Side-chain requirements of an antibody interface with ThiS

The target is the sulfur carrier protein ThiS: MHITLNGEAREFPLQTTVVELLETLGYQGKRVAVERNGEIVPKSKHGDTLLDDGDQIEIVVAVGGG

The starting binder is an antibody Fv: VH: QVQLVESGGVVVQPGGSLRLSCAASGFTLSNDWLHWVRQAPGKGLEWVSLITVVLNRIHYSDSVKGRFTISRDNSKNSLYLQMNSLRTEDTALYYCAKTDPEILTFFALDAWGQGTLVTVSS VL: QSVLTQPPSASGTPGQRVTISCSGSSANSGRNFVNWYQHLPGTAPKLLIYSNDKRSSGVPDRFSGSKSGTSASLAISGLQSEDEADYYCAAQDENSTPVFGGGTKLTVL

A model of the two together, with the target as the first chain:
């Protein structure tokens, strides 16, 4: 499965979820915002949202206020 | 130093069963995508199976689906391949291999063991 | 049913540039990354190139990869006798299943 992650092409196996993507990238326990094809994926849906071939994924680490 | 060491390859009869082991050192096996790849005598490389990092999702090639089972034991830092209903065409050198998590491409196998030979013959 | 096709053999002399091709289809090499492996007999395979054109750690820059459409190429410049090996391209097929090409035996004359 071929996706775009923060503007870079990446490959993952079929049935990869948003939670698996985040943990593979080392974001477990971090506050992140995930957009899939321009729409926010709520944290409650990370475990249930499968990536599809051609998905455009944006991940932004939430920084504490400043 | 990253090392993968396969074991368990022996001569076995058709219809038999065999479990291969892959012991990992120099890294925590639970953090990597893990594969089995094989090479039959005089043939090229053939991907066999994958187990993923987080959800332990499992993928098999069609040639082994239903007969082989990949598994991981994190307490022993080891990967296994249970092979059942063995056929002569399963004769091969079996490698375990892994993907560097930082590469973020699951089929970029950057570390391999030296292989363990399975011979299926009567 | 998707196949990555490589020539079964290639040859060159020391110092020469050699190119090994890998032909696929829009369903595999055309839409997916191509990786390249070197396999010296009696040793473990070694990742040379990942994601079409990125060299793996420790791989000399005389190895390079490229992809155009459904075709990928591994180029070896400044050929050395130790480059004599089998070379495999690899990609996902139409079902996102990992597959290897048939392999190319490179002989250094």
């Amino acid at each position: 499965m071929h996706i775009t992650l923060n503007g870079e092409a990446r490959e993952f196996p079929l049935q990869t979820t948003v939670v698996e993507l985040l943990e593979t990238l080392g974001y477990q326990g971090k506050r992140v915002a995930v957009e899939r094809n321009g729409e926010i994926v709520p944290k409650s849906k990370h475990g249930d949202t499968l990536l599809d071939d051609g998905d455009q994924i944006e991940i932004v680490v939430a920084v504490g206020g400043g | 130093q990253v090392q993968l060491v396969e074991s368990g390859g022996v001569v076995v009869q058709p219809g038999g069963s065999l479990r291969l082991s892959c012991a990992a050192s120099g890294f925590t096996l639970s953090n990597d995508w893990l594969h089995w790849v094989r090479q039959a005598p005089g043939k090229g490389l053939e991907w066999v199976s994958l187990i993923t990092v987080v959800l332990n999702r499992i993928h098999y090639s069609d040639s082994v689906k239903g007969r082989f089972t990949i598994s991981r034991d994190n307490s022993k830092n080891s990967l296994y391949l249970q092979m059942n209903s063995l056929r002569t065409e399963d004769t091969a050198l079996y490698y375990c291999a892994k993907t560097d998590p930082e590469i973020l491409t699951f089929f970029a196998l950057d570390a391999w063991g030296q292989g363990t030979l399975v011979t299926v013959s009567s | 049913q998707s196949v990555l096709t490589q020539p079964p053999s290639a040859s060159g002399t020391p110092g020469q540039r050699v190119t090994i091709s890998c032909s696929g289809s829009s369903a595999n090499s055309g839409r997916n990354f191509v990786n390249w492996y070197q396999h010296l007999p009696g040793t473990a395979p070694k990742l040379l190139i990942y994601s079409n054109d990125k060299r793996s750690s420790g791989v000399p820059d005389r190895f390079s990869g490229s992809k155009s459409g459904t075709s990928a190429s591994l180029a070896i410049s400044g050929l050395q006798s130790e480059d004599e090996a089998d070379y495999y391209c690899a990609a996902q097929d139409e079902n996102s299943t990992p597959v290897f090409g048939g392999g190319t035996k490179l002989t250094v004359l």

The site on ThiS comprises strand residues Met1, His2, Leu5 and Ala9 to Phe12, loop residues Pro13 to Gln15, Thr17 and Asp53, and helical residues Val19, Glu20 and Glu23 to Leu25. Antibody residues are marked HC (heavy chain) or LC (light chain) and numbered sequentially along each chain. All structures and effects on binding are computed predictions, not measurements.

On first assessment, HC Thr52Asn, in CDR-H2, seems to hurt predicted binding. Neither the starting design nor the mutant can be placed reliably on ThiS, so contacts offer no explanation. Threonine stays.

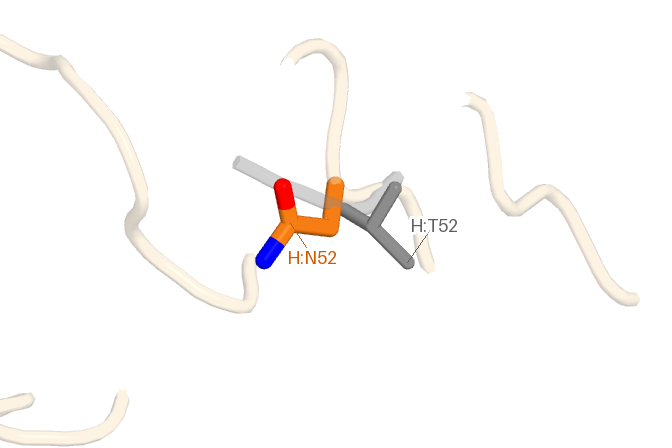
HC Thr52Asn, with the old binder laid onto the new pose, the old side chain gray and the new one orange; target residues, blue in close-ups, are too distant to be drawn. Here and below, any dashes link polar atoms that lie close in one sampled model; only those that persist from model to model count as bonds in the text.

Introducing LC Phe33Leu, in CDR-L1, gives a large improvement in predicted binding. The antibody now adopts a defined pose, with the leucine against target Ala9, Arg10 and Glu11 and a backbone hydrogen bond to Glu11. The smaller side chain may fit beside this strand more easily than a rigid ring. The mutation is carried forward.

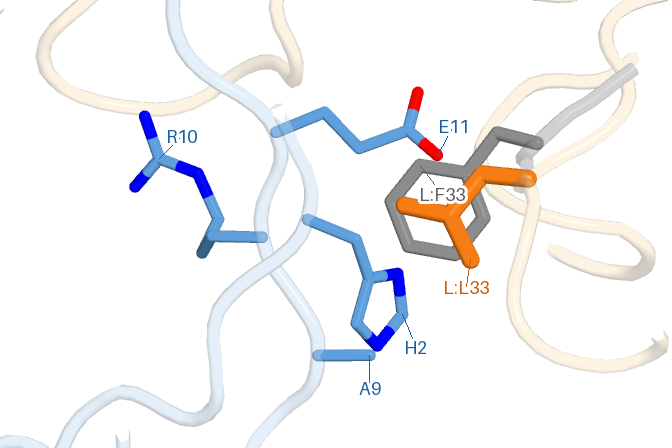
LC Phe33Leu with target His2, Ala9, Arg10 and Glu11.

Relative to the best design so far, HC Leu104Asp is predicted to strongly disfavor complex formation. This CDR-H3 leucine makes a backbone hydrogen bond to target Arg10. Although aspartate could in principle pair with that arginine, the pose becomes uncertain, suggesting that the position needs a nonpolar side chain. Leucine is retained.

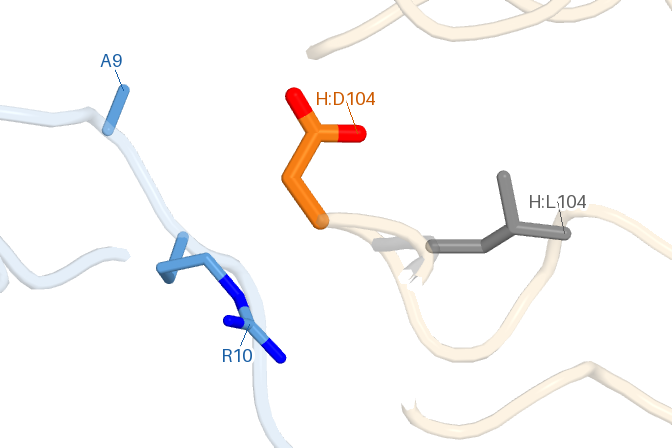
HC Leu104Asp with target Ala9 and Arg10.

The HC Leu50Ser + LC Arg31Lys + LC Asn32Arg mutant shows better predicted binding. In CDR-H2, serine gives up the leucine's contact with target Pro13. In CDR-L1, the salt bridge to target Asp53 passes from position 31 to position 32, where asparagine only grazed target His2 and Glu11, while LC Lys31 stays against His2. HC Thr105 now contacts target Glu11, and HC Phe106 and Phe107 gain backbone hydrogen bonds to it, although LC Leu33 loses its own and HC Trp33 leaves target Thr24. Closer engagement of CDR-H3 may explain the gain, but no single mutation can be credited. All three are carried forward.

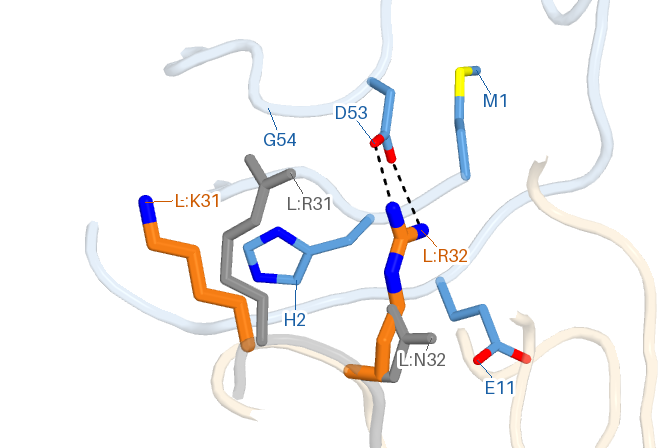
LC Arg31Lys + LC Asn32Arg with target Met1, His2, Glu11, Asp53 and Gly54.

A brief look at HC Val53Ala suggests that it is about neutral for predicted binding. This CDR-H2 valine only brushes target Glu20, and alanine makes no lasting contact, so there is apparently little to lose. Valine stays.

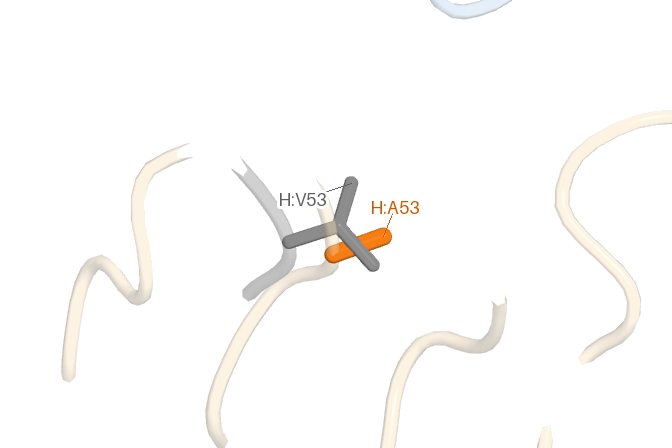
HC Val53Ala, with no target residue near enough to be drawn.

Introducing HC Leu55Phe, also in CDR-H2, improves predicted binding. Leucine lies against target Glu20, and phenylalanine keeps that contact while reaching target Val19. The broader ring plausibly covers more nonpolar surface on the helix. This mutant becomes the best design so far.

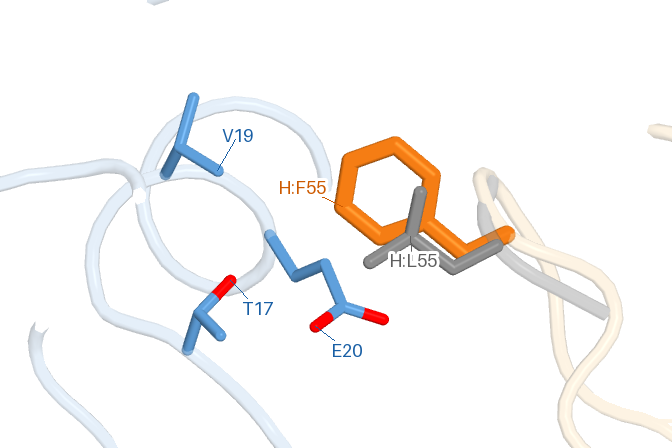
HC Leu55Phe with target Thr17, Val19 and Glu20.

Compared with that design, HC Arg57Gln + HC Leu104Trp + HC Thr105Lys is expected to strongly disfavor complex formation. Beforehand, HC Arg57 in CDR-H2 forms a salt bridge with target Glu20, lies along target Gln15 and hydrogen bonds to its backbone. HC Leu104 contacts target Arg10 and Leu25 and pairs backbones with target Glu11, which HC Thr105 also touches. The mutant has no reliable pose and is set aside. Lost charge pairing, added bulk or the new lysine could each contribute.

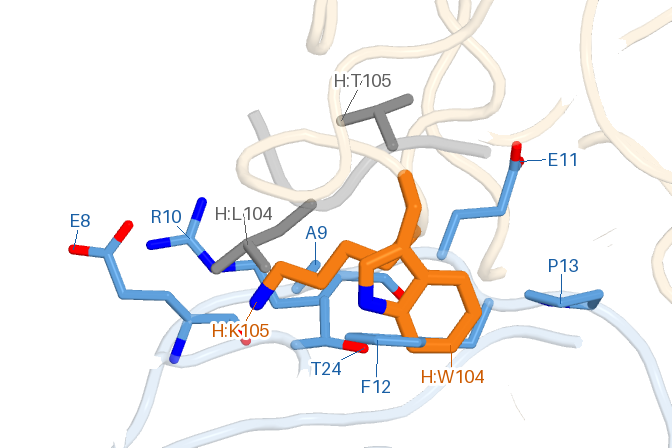
HC Leu104Trp + HC Thr105Lys, laid onto the earlier design's pose, with target Glu8 to Pro13 and Thr24.

The HC Leu104Asp mutant, now made from the current best design, shows much poorer predicted binding. Backbone pairing with target Glu11 survives, but the contacts with target Arg10 and Leu25 disappear, and HC Phe106 loses part of its hold on Glu11. A carboxylate is costly to remove from water and probably substitutes poorly for leucine's hydrocarbon surface. The mutation is dropped.

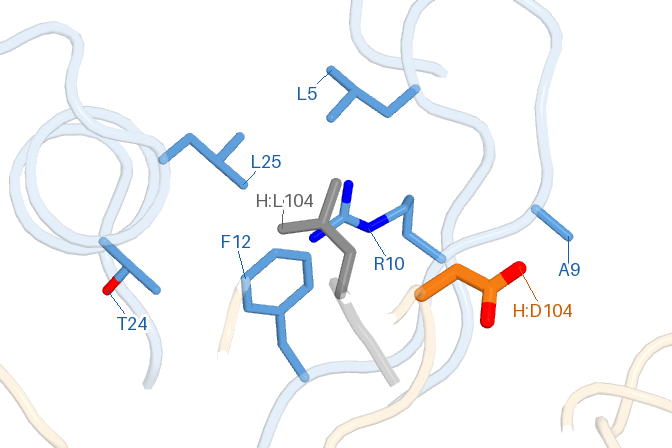
HC Leu104Asp with target Leu5, Ala9, Arg10, Phe12, Thr24 and Leu25.

On assessment, HC Trp33Tyr, in CDR-H1, seems to hurt predicted binding severely. Tryptophan spans target Phe12 and Pro13, whereas tyrosine reaches only Pro13. HC Thr105 also loses its contact with target Glu11, as does HC Val54 with target Glu20. The larger indole appears necessary to cover this nonpolar patch, and it is kept.

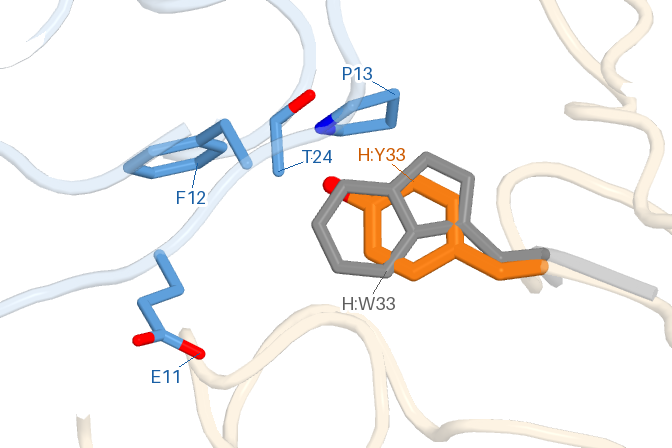
HC Trp33Tyr with target Glu11, Phe12, Pro13 and Thr24.

Introducing HC Glu102Leu, in CDR-H3, produces a steep decline in predicted binding. Glutamate has no persistent target contact, while the new leucine reaches target Leu25. However, HC Leu104 loses its contacts with target Leu25 and Arg10 and its backbone pairing with target Glu11. The added leucine may displace a more useful neighbor, and glutamate stays.

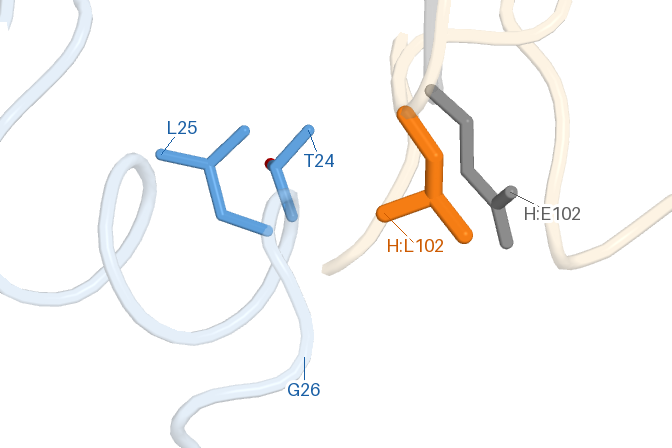
HC Glu102Leu with target Thr24, Leu25 and Gly26.

Relative to the best design so far, HC Val53Pro + HC Leu104Asp + LC Lys31Arg is predicted to greatly disfavor complex formation. HC Pro53 only skims target Thr24, and LC Arg31 adds a backbone hydrogen bond to target His2. HC Asp104 keeps target Arg10 and Glu11 but loses Leu25, while HC Phe106 and Phe107 lose backbone hydrogen bonds to Glu11. Aspartate is a likely contributor, given its effect alone, but the other mutations are not isolated. None is kept.

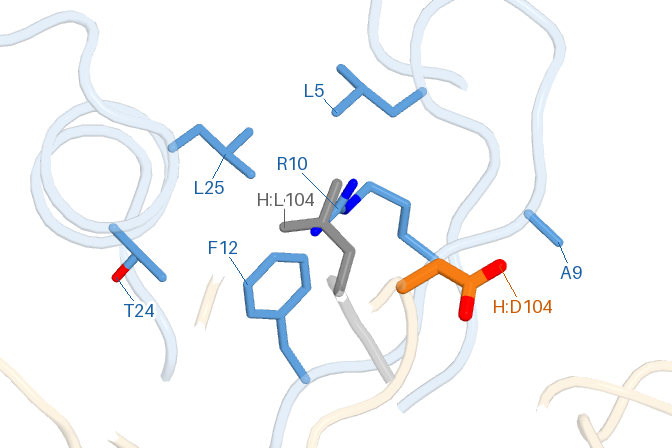
HC Leu104Asp with target Leu5, Ala9, Arg10, Phe12, Thr24 and Leu25.

The LC Arg32Ser mutant shows poorer predicted binding. Serine loses the salt bridge to target Asp53 and only grazes target Glu11. LC Lys31 takes over the bridge and LC Leu33 regains Glu11, but HC Phe106 and Phe107 lose backbone hydrogen bonds to that glutamate. A bridge from position 32 may therefore position CDR-H3 better than one from position 31. Arginine is retained.

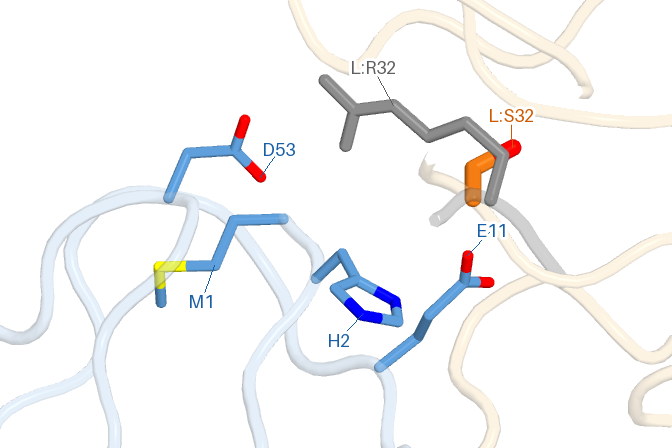
LC Arg32Ser with target Met1, His2, Glu11 and Asp53.

A look at HC Phe107Ala, in CDR-H3, indicates a large loss of predicted binding. Alanine preserves the backbone hydrogen bond to target Glu11, so the contacts do not explain the result. The ring, which is kept, may support the loop from within the antibody.

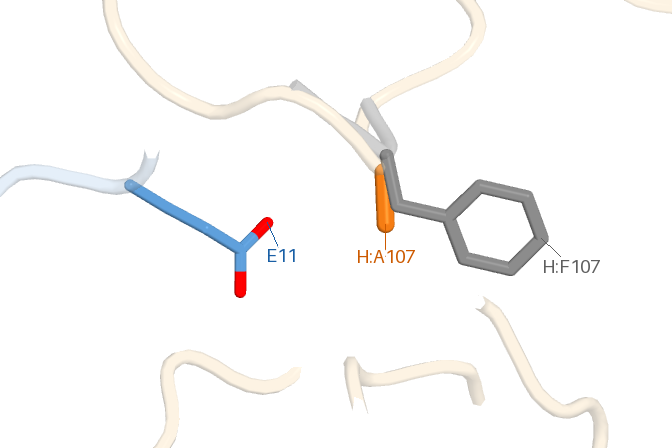
HC Phe107Ala with target Glu11.

Introducing HC Leu104Ile brings a sharp decline in predicted binding. Isoleucine retains the leucine's contacts and adds target Phe12, but HC Thr105 and Phe106 lose contacts with target Glu11 as LC Leu33 gains them. Branching next to the backbone may shift the loop, implying that shape matters here as well as hydrophobicity. Leucine stays.

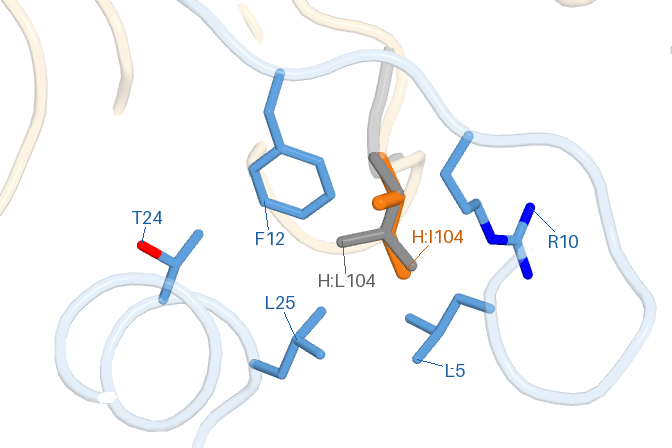
HC Leu104Ile with target Leu5, Arg10, Phe12, Thr24 and Leu25.

Against the best design so far, HC Phe106Lys is expected to strongly disfavor complex formation. This CDR-H3 phenylalanine lies across target Glu11, Phe12 and Pro13 and hydrogen bonds to Glu11 through its backbone. With lysine, no dependable pose emerges, presumably because a flexible, charged chain cannot replace the ring on this surface. The mutation is discarded.

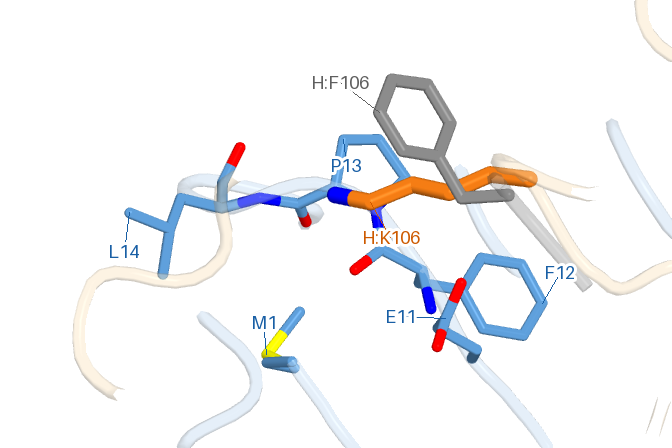
HC Phe106Lys, laid onto the earlier design's pose, with target Met1 and Glu11 to Leu14.

The HC Leu104Gly mutant shows far poorer predicted binding. Glycine maintains backbone pairing with target Glu11 but has no side chain to meet target Arg10 and Leu25, and HC Thr105 and Phe106 again lose contacts with Glu11. Backbone pairing alone seems insufficient to seat the loop, and leucine is retained.

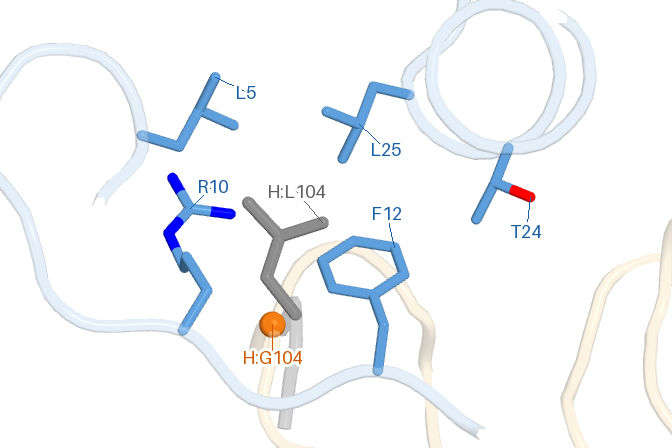
HC Leu104Gly with target Leu5, Arg10, Phe12, Thr24 and Leu25.

On assessment, LC Ser96Thr, in CDR-L3, seems to hurt predicted binding greatly. Both residues contact target Met1 and Leu14, but only serine hydrogen bonds to the Met1 backbone. The extra methyl group may turn the hydroxyl away from its partner. Serine stays.

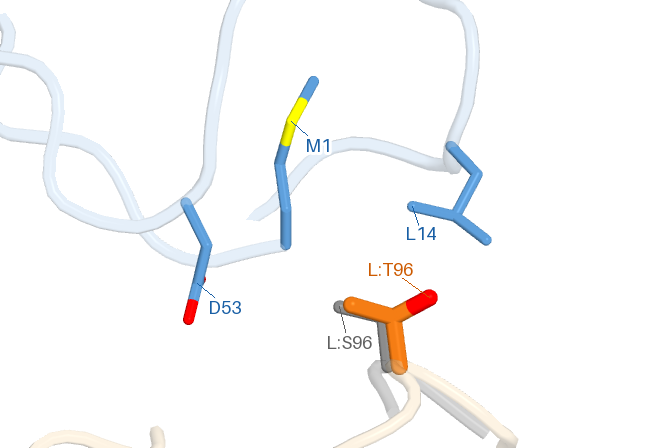
LC Ser96Thr with target Met1, Leu14 and Asp53.

The best design overall carries HC Leu50Ser + HC Leu55Phe + LC Arg31Lys + LC Asn32Arg + LC Phe33Leu. It has a confidently modelled interface and is predicted to bind far better than the starting design.

Its sequence is: VH: QVQLVESGGVVVQPGGSLRLSCAASGFTLSNDWLHWVRQAPGKGLEWVSSITVVFNRIHYSDSVKGRFTISRDNSKNSLYLQMNSLRTEDTALYYCAKTDPEILTFFALDAWGQGTLVTVSS VL: QSVLTQPPSASGTPGQRVTISCSGSSANSGKRLVNWYQHLPGTAPKLLIYSNDKRSSGVPDRFSGSKSGTSASLAISGLQSEDEADYYCAAQDENSTPVFGGGTKLTVL

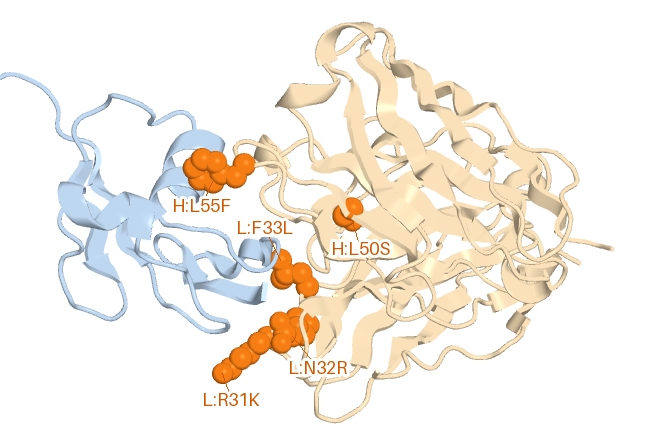
The final complex, with ThiS pale blue, the antibody pale orange and side chains that differ from the start as orange spheres.

The predictions favor an interface centered on target Glu11, held by the backbone of HC Leu104, Phe106 and Phe107. HC position 104 prefers leucine, reaching target Arg10 and Leu25, over aspartate, glycine or even isoleucine. Large aromatic side chains at HC Trp33 and Phe106 cover target Phe12 and Pro13. At the target helix, the favored arrangement places HC Phe55 against Val19 and Glu20, with HC Arg57 supplying a complementary charge. On the light chain, the predictions favor leucine over phenylalanine at position 33, arginine at position 32 opposite target Asp53, and serine at position 96 for its hydrogen bond to target Met1.

They disfavor charge at HC positions 104 and 106, a smaller ring at HC position 33, loss of the ring at HC position 107, and leucine at HC position 102. The peripheral HC position 53 tolerates alanine, but near the center a new contact is expected to help little if it loosens the hold of CDR-H3 on the target strand.